User: How does a helical binder grip a site that mixes exposed hydrophobic side chains with charged groups and glycine-rich loops? The target is a DUF1330 domain-containing protein, or possibly one domain of it.

Target sequence: MTAYALAHVRSVELCADIVEYLERIQGTMDPFGGRFAFHGGEKEVVEGAWTGDLILIEFPTLDAVHSWWTSPEYRAIKNLRTDHMAADIVVFDTLPADYNVGATAAKLAKLL

Starting minibinder, 91 residues: GALSEQTLKVILSMFMSQFQSLLRLQASGDGGREVTSSEFGEFERRLWEFVRKHFDSPAARSITERKLRKYRRRVRRRNRRVRAARARANQ

Predicted starting complex, target first:
Amino acid sequence: MTAYALAHVRSVELCADIVEYLERIQGTMDPFGGRFAFHGGEKEVVEGAWTGDLILIEFPTLDAVHSWWTSPEYRAIKNLRTDHMAADIVVFDTLPADYNVGATAAKLAKLL
Amino acid sequence: GALSEQTLKVILSMFMSQFQSLLRLQASGDGGREVTSSEFGEFERRLWEFVRKHFDSPAARSITERKLRKYRRRVRRRNRRVRAARARANQ
């Protein structure tokens, strides 16, 4: 199913290496069908507080995300980012189209 | 070669996000403080120094000006909300 890589960027030292990374990253994702879903957009905080930036990358499958992450092409540029950025990154699959939150709520009510 | 428009937009977002985090401007409601003219001026100066160093085109200047104009309006709106909340708390 459609999968994502989500990054919460806590801080970054903006420099030439980060510029190079941003210019090269799409090329590393293209063989795996990766595309940015959120990158450089505005965020509105509707509840609580948020610090840092958010990046969301969409892939056709979770296997594609893992293949990209471990690819020689991505690994060749990864340190351009990691040398200058503090971030937490997770990858995850999506729910099927027929997911029903009501069924989940009923299951949770039985456990209370 | 010329840096892509998308790369510039991401860089500008990173500048704005760092500024917001430093000043805790990303809280909902009136949980922060006003941004001073001096603080915003210094932010703009640093951003323009970076853009001029790494992005050398009229298109990059135009994109940067539009993004800063929108961001400045957002900061001003937030400052008004903070002021109004303080005025109500002092009644």

Expert: It has to cover the greasy surface without leaving buried polar groups unpaired. The starting design lays its first helix across the site, helped by the following loop and two more helices. All structures and binding effects here are computed rather than measured.

User: Is the Phe15→Ile/Gln18→Ala variant predicted to bind more strongly?

Expert: No, it appears far weaker, with no reliable pose. In the starting design, Phe15 rests on target Leu14 and Gln18 hydrogen-bonds to the backbone of target Val12. Isoleucine has less reach and alanine cannot make that bond, so either could be responsible.

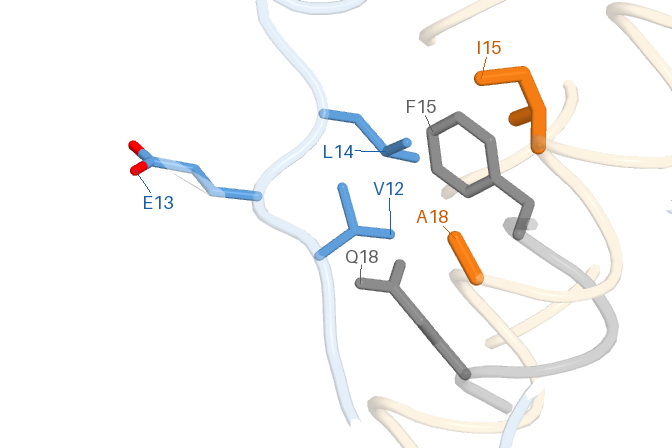
Phe15→Ile/Gln18→Ala near target Val12, Glu13 and Leu14, with old side chains gray, new ones orange and target residues blue. In every panel, a dashed line is a polar contact in that particular model; the description keeps to bonds found in a majority of the models.

User: If the binder carried Gln26→Asn/Ser28→Asn, would its predicted binding strengthen?

Expert: No, it would weaken. Binder Ser28 sits against target Val45 and Glu47 and hydrogen-bonds with Gly48, while Gln26 only grazes the target. Neither asparagine keeps a steady contact, suggesting that the loop loses its hold.

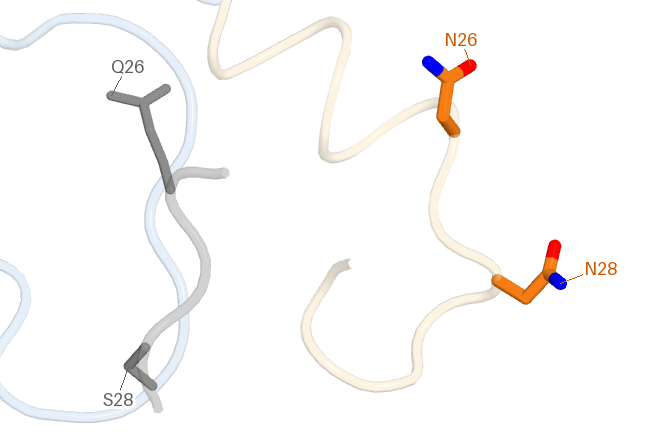
Gln26→Asn/Ser28→Asn, with the old binder laid onto the new pose and no target residue close enough to draw.

User: Would Ser17→Glu/Ala27→Leu disrupt binding?

Expert: Yes, severely: the prediction finds no dependable pose. Binder Ser17 hydrogen-bonds to the target's Gly52 backbone beside Asp53, which could repel a glutamate. Leucine also adds bulk where Ala27 skims the target's loop.

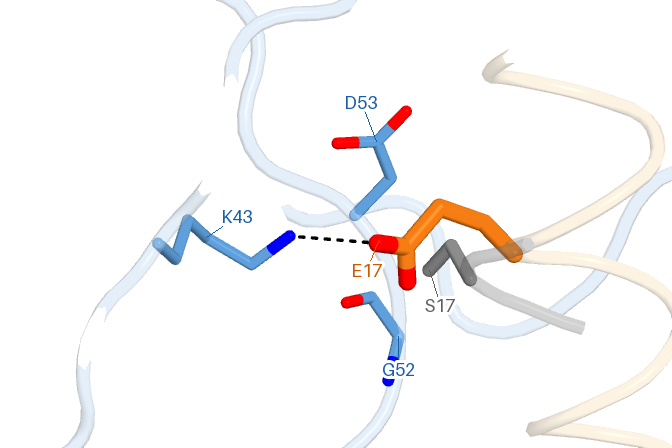
Ser17→Glu near target Lys43, Gly52 and Asp53.

User: What's the verdict on Leu3→His/Gln18→Tyr?

Expert: Very unfavourable, with much weaker predicted binding and no settled pose. Histidine puts a polar ring where Leu3 covers target Val19 and Glu23, and tyrosine probably cannot reproduce Gln18's backbone hydrogen bond.

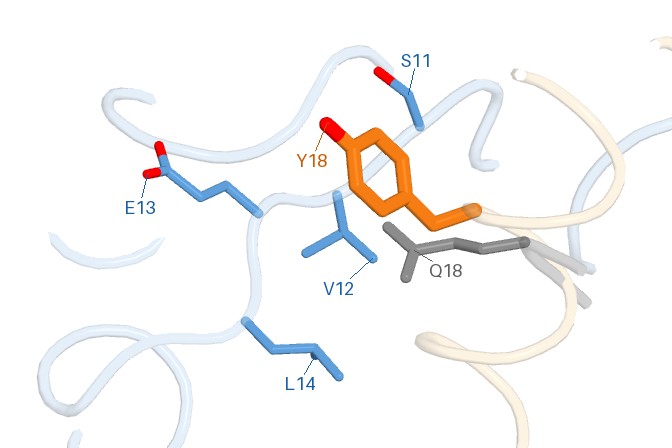
Gln18→Tyr beside target Ser11, Val12, Glu13 and Leu14.

User: Is Thr7→Val/Arg74→Lys predicted to bind more strongly?

Expert: Yes, it appears stronger and becomes the best design so far. Val7 keeps threonine's contacts with target Leu22 and Glu23, and swapping a hydroxyl for a methyl plausibly suits the leucine. Lys74, on the third helix, preserves the salt bridge to target Glu42, and binder Ser17 gains a hydrogen bond to target Asp53. Neither mutation is tested alone.

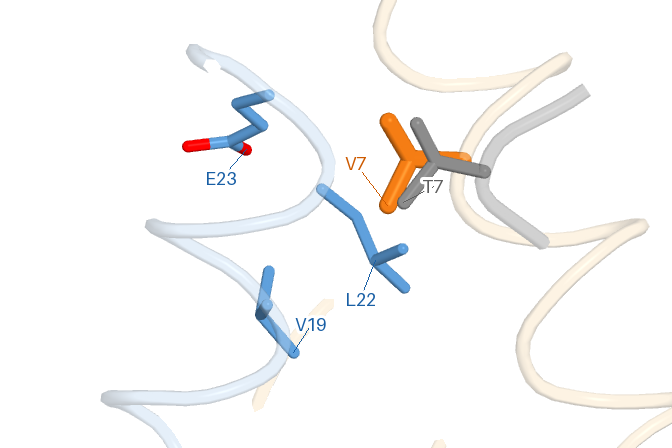
Thr7→Val against target Val19, Leu22 and Glu23.

User: With Gln20→Ser/Ser21→Asn, would predicted binding get stronger?

Expert: No, it would stay about the same, so neither is kept. Binder position 20 has no steady contact either way. Asn21 retains serine's hydrogen bond to the target's Gly52 backbone, and both it and binder Leu25 now touch target Thr51, without evident benefit.

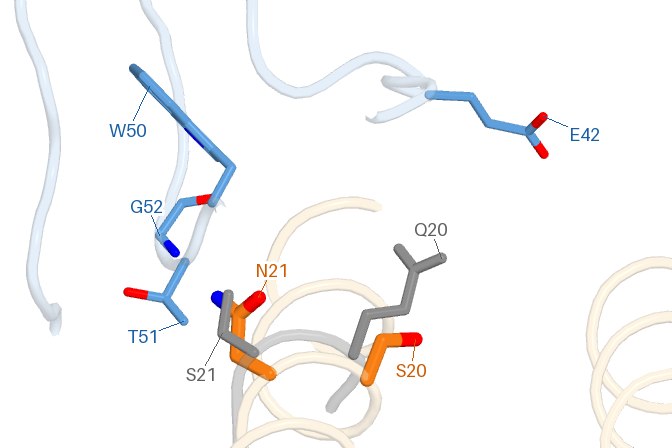
Gln20→Ser/Ser21→Asn near target Glu42, Trp50, Thr51 and Gly52.

User: Would Ser21→Asp/Gln26→Gly disrupt binding?

Expert: No, it enhances predicted binding, and both mutations carry forward. Asp21 keeps the bond to target Gly52 and adds contact with Thr51, while Gly26 gives up glutamine's contact with target Trp50. Asn21 makes the same contacts as Asp21, so these alone don't explain the gain. Aspartate's charge or glycine's flexibility may matter.

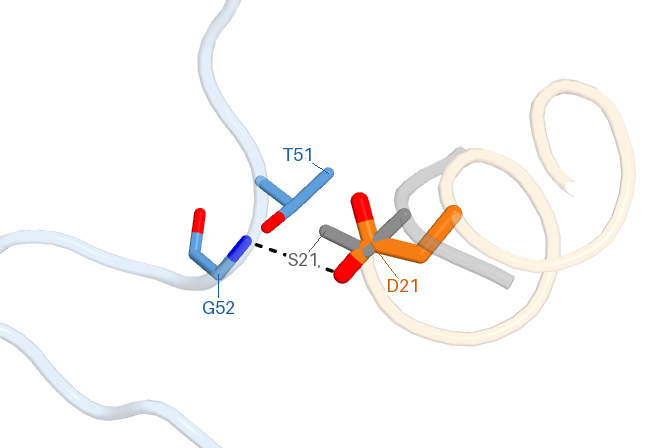
Ser21→Asp beside target Thr51 and Gly52.

User: What's the verdict on Ser4→Arg/Gln20→Arg/Arg24→Gly/Ala27→Val?

Expert: Favourable: predicted binding improves, making this the best design so far. Arg4 forms a salt bridge with target Glu23, where serine had no steady contact. Gly24 loses arginine's hydrogen bond to the target's Trp50 backbone, but binder Gly26 and Ser28 gain backbone bonds to target Trp50 and Gly48, respectively, suggesting a better-seated loop. Val27 only brushes the target, and Arg20 sits near the like charge of target Lys43, so not every mutation necessarily helps.

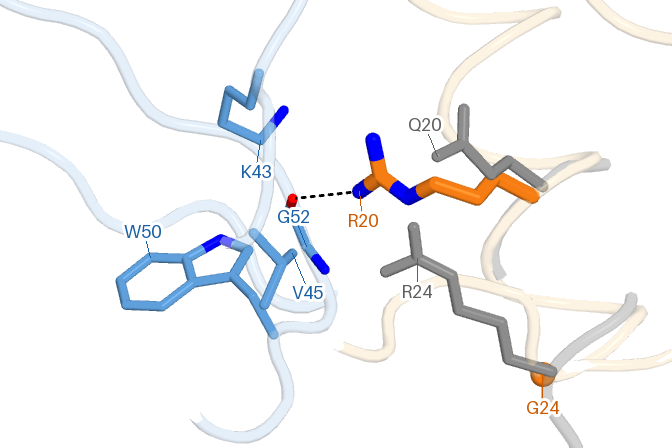
Gln20→Arg/Arg24→Gly near target Lys43, Val45, Trp50 and Gly52.

User: Is Arg4→Leu/Ser13→Pro predicted to bind more strongly?

Expert: No, it appears far weaker and has no trustworthy pose. Leucine cannot form Arg4's salt bridge to target Glu23. Ser13 hardly meets target Gly40, but a proline in mid-helix could distort the binder's main contact surface.

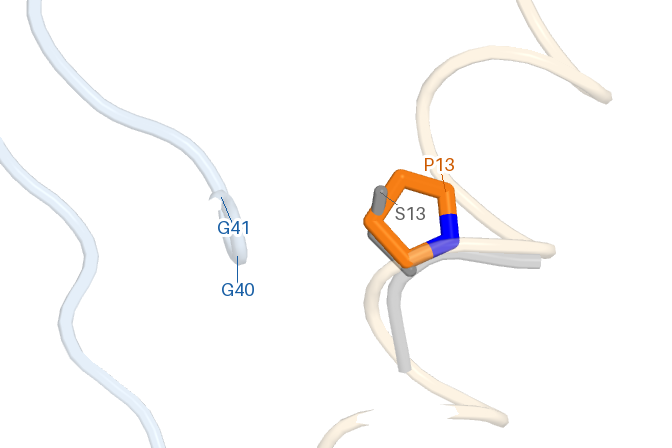
Ser13→Pro beside target Gly40 and Gly41.

User: If the binder carried Val10→Ile/Met14→Ile, would predicted binding strengthen?

Expert: No, it would be about the same, and the pair is dropped. Ile10 covers target Leu22 and His39 as valine does. Ile14 keeps methionine's contact with target Leu14 but loses Val12. Both positions seem to allow some change in hydrophobic shape.

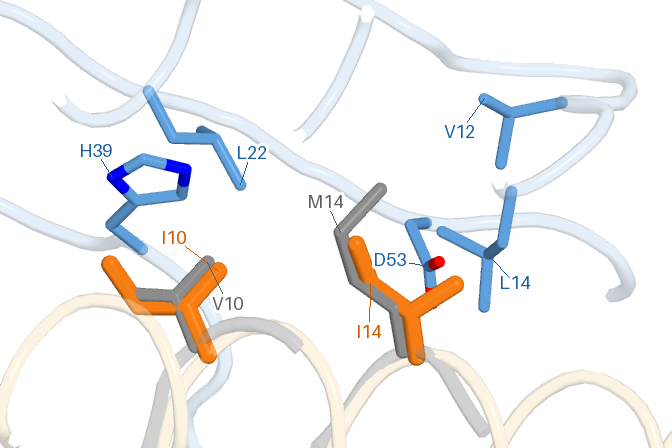
Val10→Ile/Met14→Ile among target Val12, Leu14, Leu22 and His39.

User: Would Ser28→Asn/Phe50→Leu disrupt binding?

Expert: Yes, predicted binding weakens. Asn28 keeps target Val45 but loses Glu47 and the backbone bond to Gly48. On the second helix, Phe50 spans target Leu14, Cys15 and Val19, whereas the smaller leucine reaches only Leu14. Either loss could contribute.

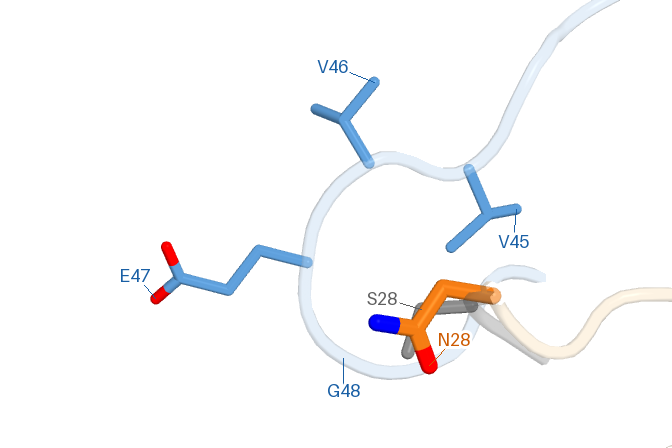
Ser28→Asn beside target Val45, Val46, Glu47 and Gly48.

User: What's the verdict on Phe15→Val/His54→Met?

Expert: Unfavourable, with far weaker predicted binding. Val15 still touches target Leu14, and Met54 adds target Val19 to histidine's contact with Ala16. However, binder Val10 loses target Leu22, and binder Met14 loses target Val12 and Leu14. The mutations may unseat the first helix.

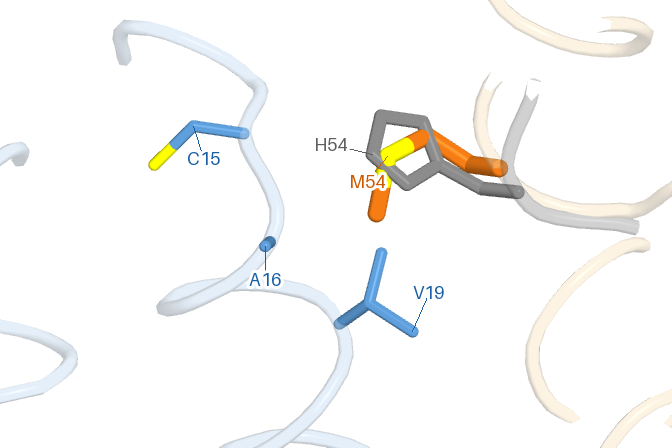
His54→Met near target Cys15, Ala16 and Val19.

User: Is Phe50→Glu/Phe55→Trp predicted to bind more strongly?

Expert: No, it appears much weaker. Trp55 lies on target Val19 as Phe55 does, but Glu50 makes no lasting contact, and binder Met14 loses target Val12. A carboxylate is probably a poor substitute for the ring covering this hydrophobic patch.

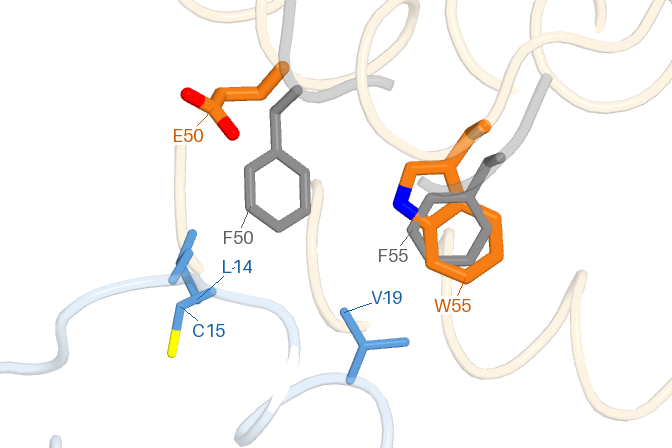
Phe50→Glu/Phe55→Trp near target Leu14, Cys15 and Val19.

User: With Gln18→Arg/Asp21→Lys/Gly26→Tyr/Phe50→Gln, would predicted binding get stronger?

Expert: No, it would weaken sharply, leaving no credible pose. Long cations replace the binder's hydrogen-bond partners for target Val12 and Gly52, tyrosine adds bulk where Gly26 meets target Trp50, and position 50 turns polar. No single cause can be picked out.

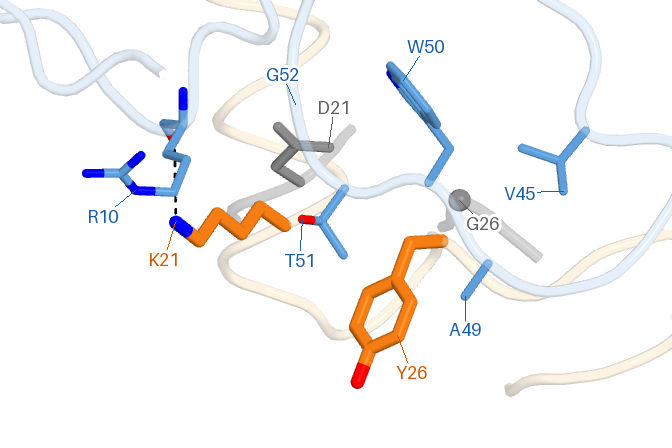
Asp21→Lys/Gly26→Tyr near target Arg10, Trp50, Thr51 and Gly52.

User: Would Met14→Tyr/Arg20→Lys disrupt binding?

Expert: No, predicted binding looks undisturbed, though without a gain the pair is not kept. Tyr14 retains methionine's contacts with target Val12 and Leu14 and also reaches Asp53, so there seems to be room for a ring. Lys20 stays positive and only grazes target Lys43.

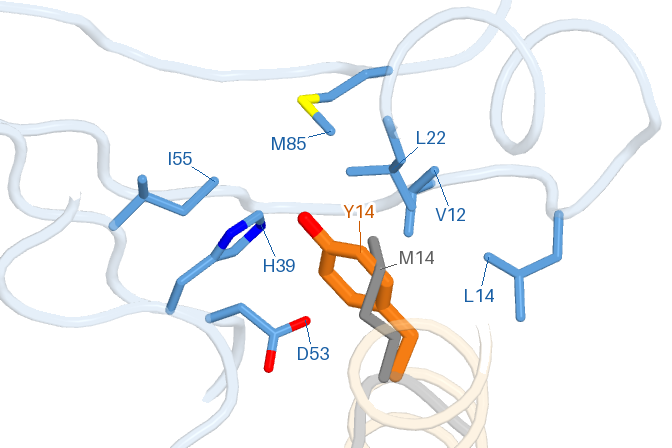
Met14→Tyr near target Val12, Leu14 and Asp53.

User: What's the verdict on Val7→His/Gln18→Phe?

Expert: Strongly unfavourable for predicted binding, and the pose shifts. His7 keeps valine's contacts and hydrogen-bonds to the target's Leu22 backbone. Phe18 spreads over target Val9 through Val12, Gly52 and Asp53, but lacks glutamine's backbone bond. Binder Leu3 and Asp21 lose target Glu23 and Thr51, respectively, so the added bulk may displace the helix.

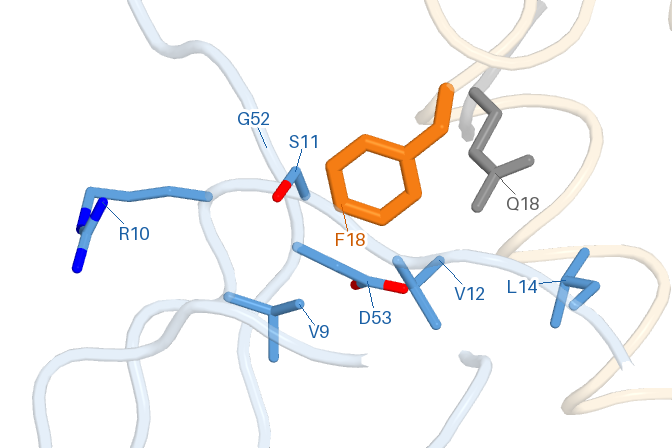
Gln18→Phe among target Val9, Arg10, Ser11, Val12, Gly52 and Asp53.

User: Is Arg4→Pro/Asp21→His predicted to bind more strongly?

Expert: No, it appears far weaker, with no convincing pose. Proline removes the salt bridge to target Glu23, and histidine may fit poorly where Asp21 meets target Thr51 and Gly52.

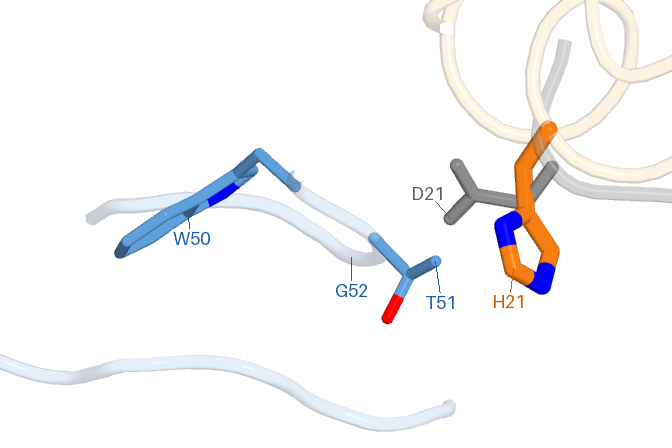
Asp21→His beside target Trp50, Thr51 and Gly52.

User: Which design is best overall, and what does this target want?

Expert: The best carries Ser4→Arg/Thr7→Val/Gln20→Arg/Ser21→Asp/Arg24→Gly/Gln26→Gly/Ala27→Val/Arg74→Lys. It is predicted to bind far better than the starting design, with a confidently modelled interface.

Final sequence: GALREQVLKVILSMFMSQFRDLLGLGVSGDGGREVTSSEFGEFERRLWEFVRKHFDSPAARSITERKLRKYRRKVRRRNRRVRAARARANQ

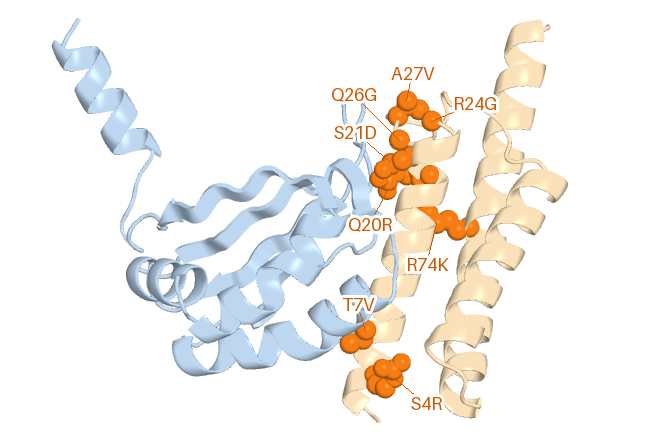
The final complex, with the target pale blue, the binder pale orange and side chains that differ from the start as orange spheres.

Expert: The predictions favor hydrophobic cover for target Val12, Leu14, Val19 and Leu22. Binder Val7, Val10, Ile11, Met14, Phe15, Phe50 and Phe55 supply it. Positions 10 and 14 tolerate the hydrophobic or aromatic alternatives tried, whereas every variant replacing Phe15 or Phe50 fares worse.

They also favor precisely placed polar groups: binder Gln18 for the target's Val12 backbone, Ser17 for target Asp53, and a short side chain at 21, aspartate in the best design, for target Gly52. A binder loop with Gly24, Gly26 and Ser28 allows backbone bonds to target Trp50 and Gly48, while cations at binder positions 4 and 74 pair with target Glu23 and Glu42.

The predictions argue against replacing binder Gln18, or introducing glutamate at 17, lysine or histidine at 21, asparagine at 28, or proline in the first helix. Because mutations always come in groups, these are patterns across variants rather than isolated effects.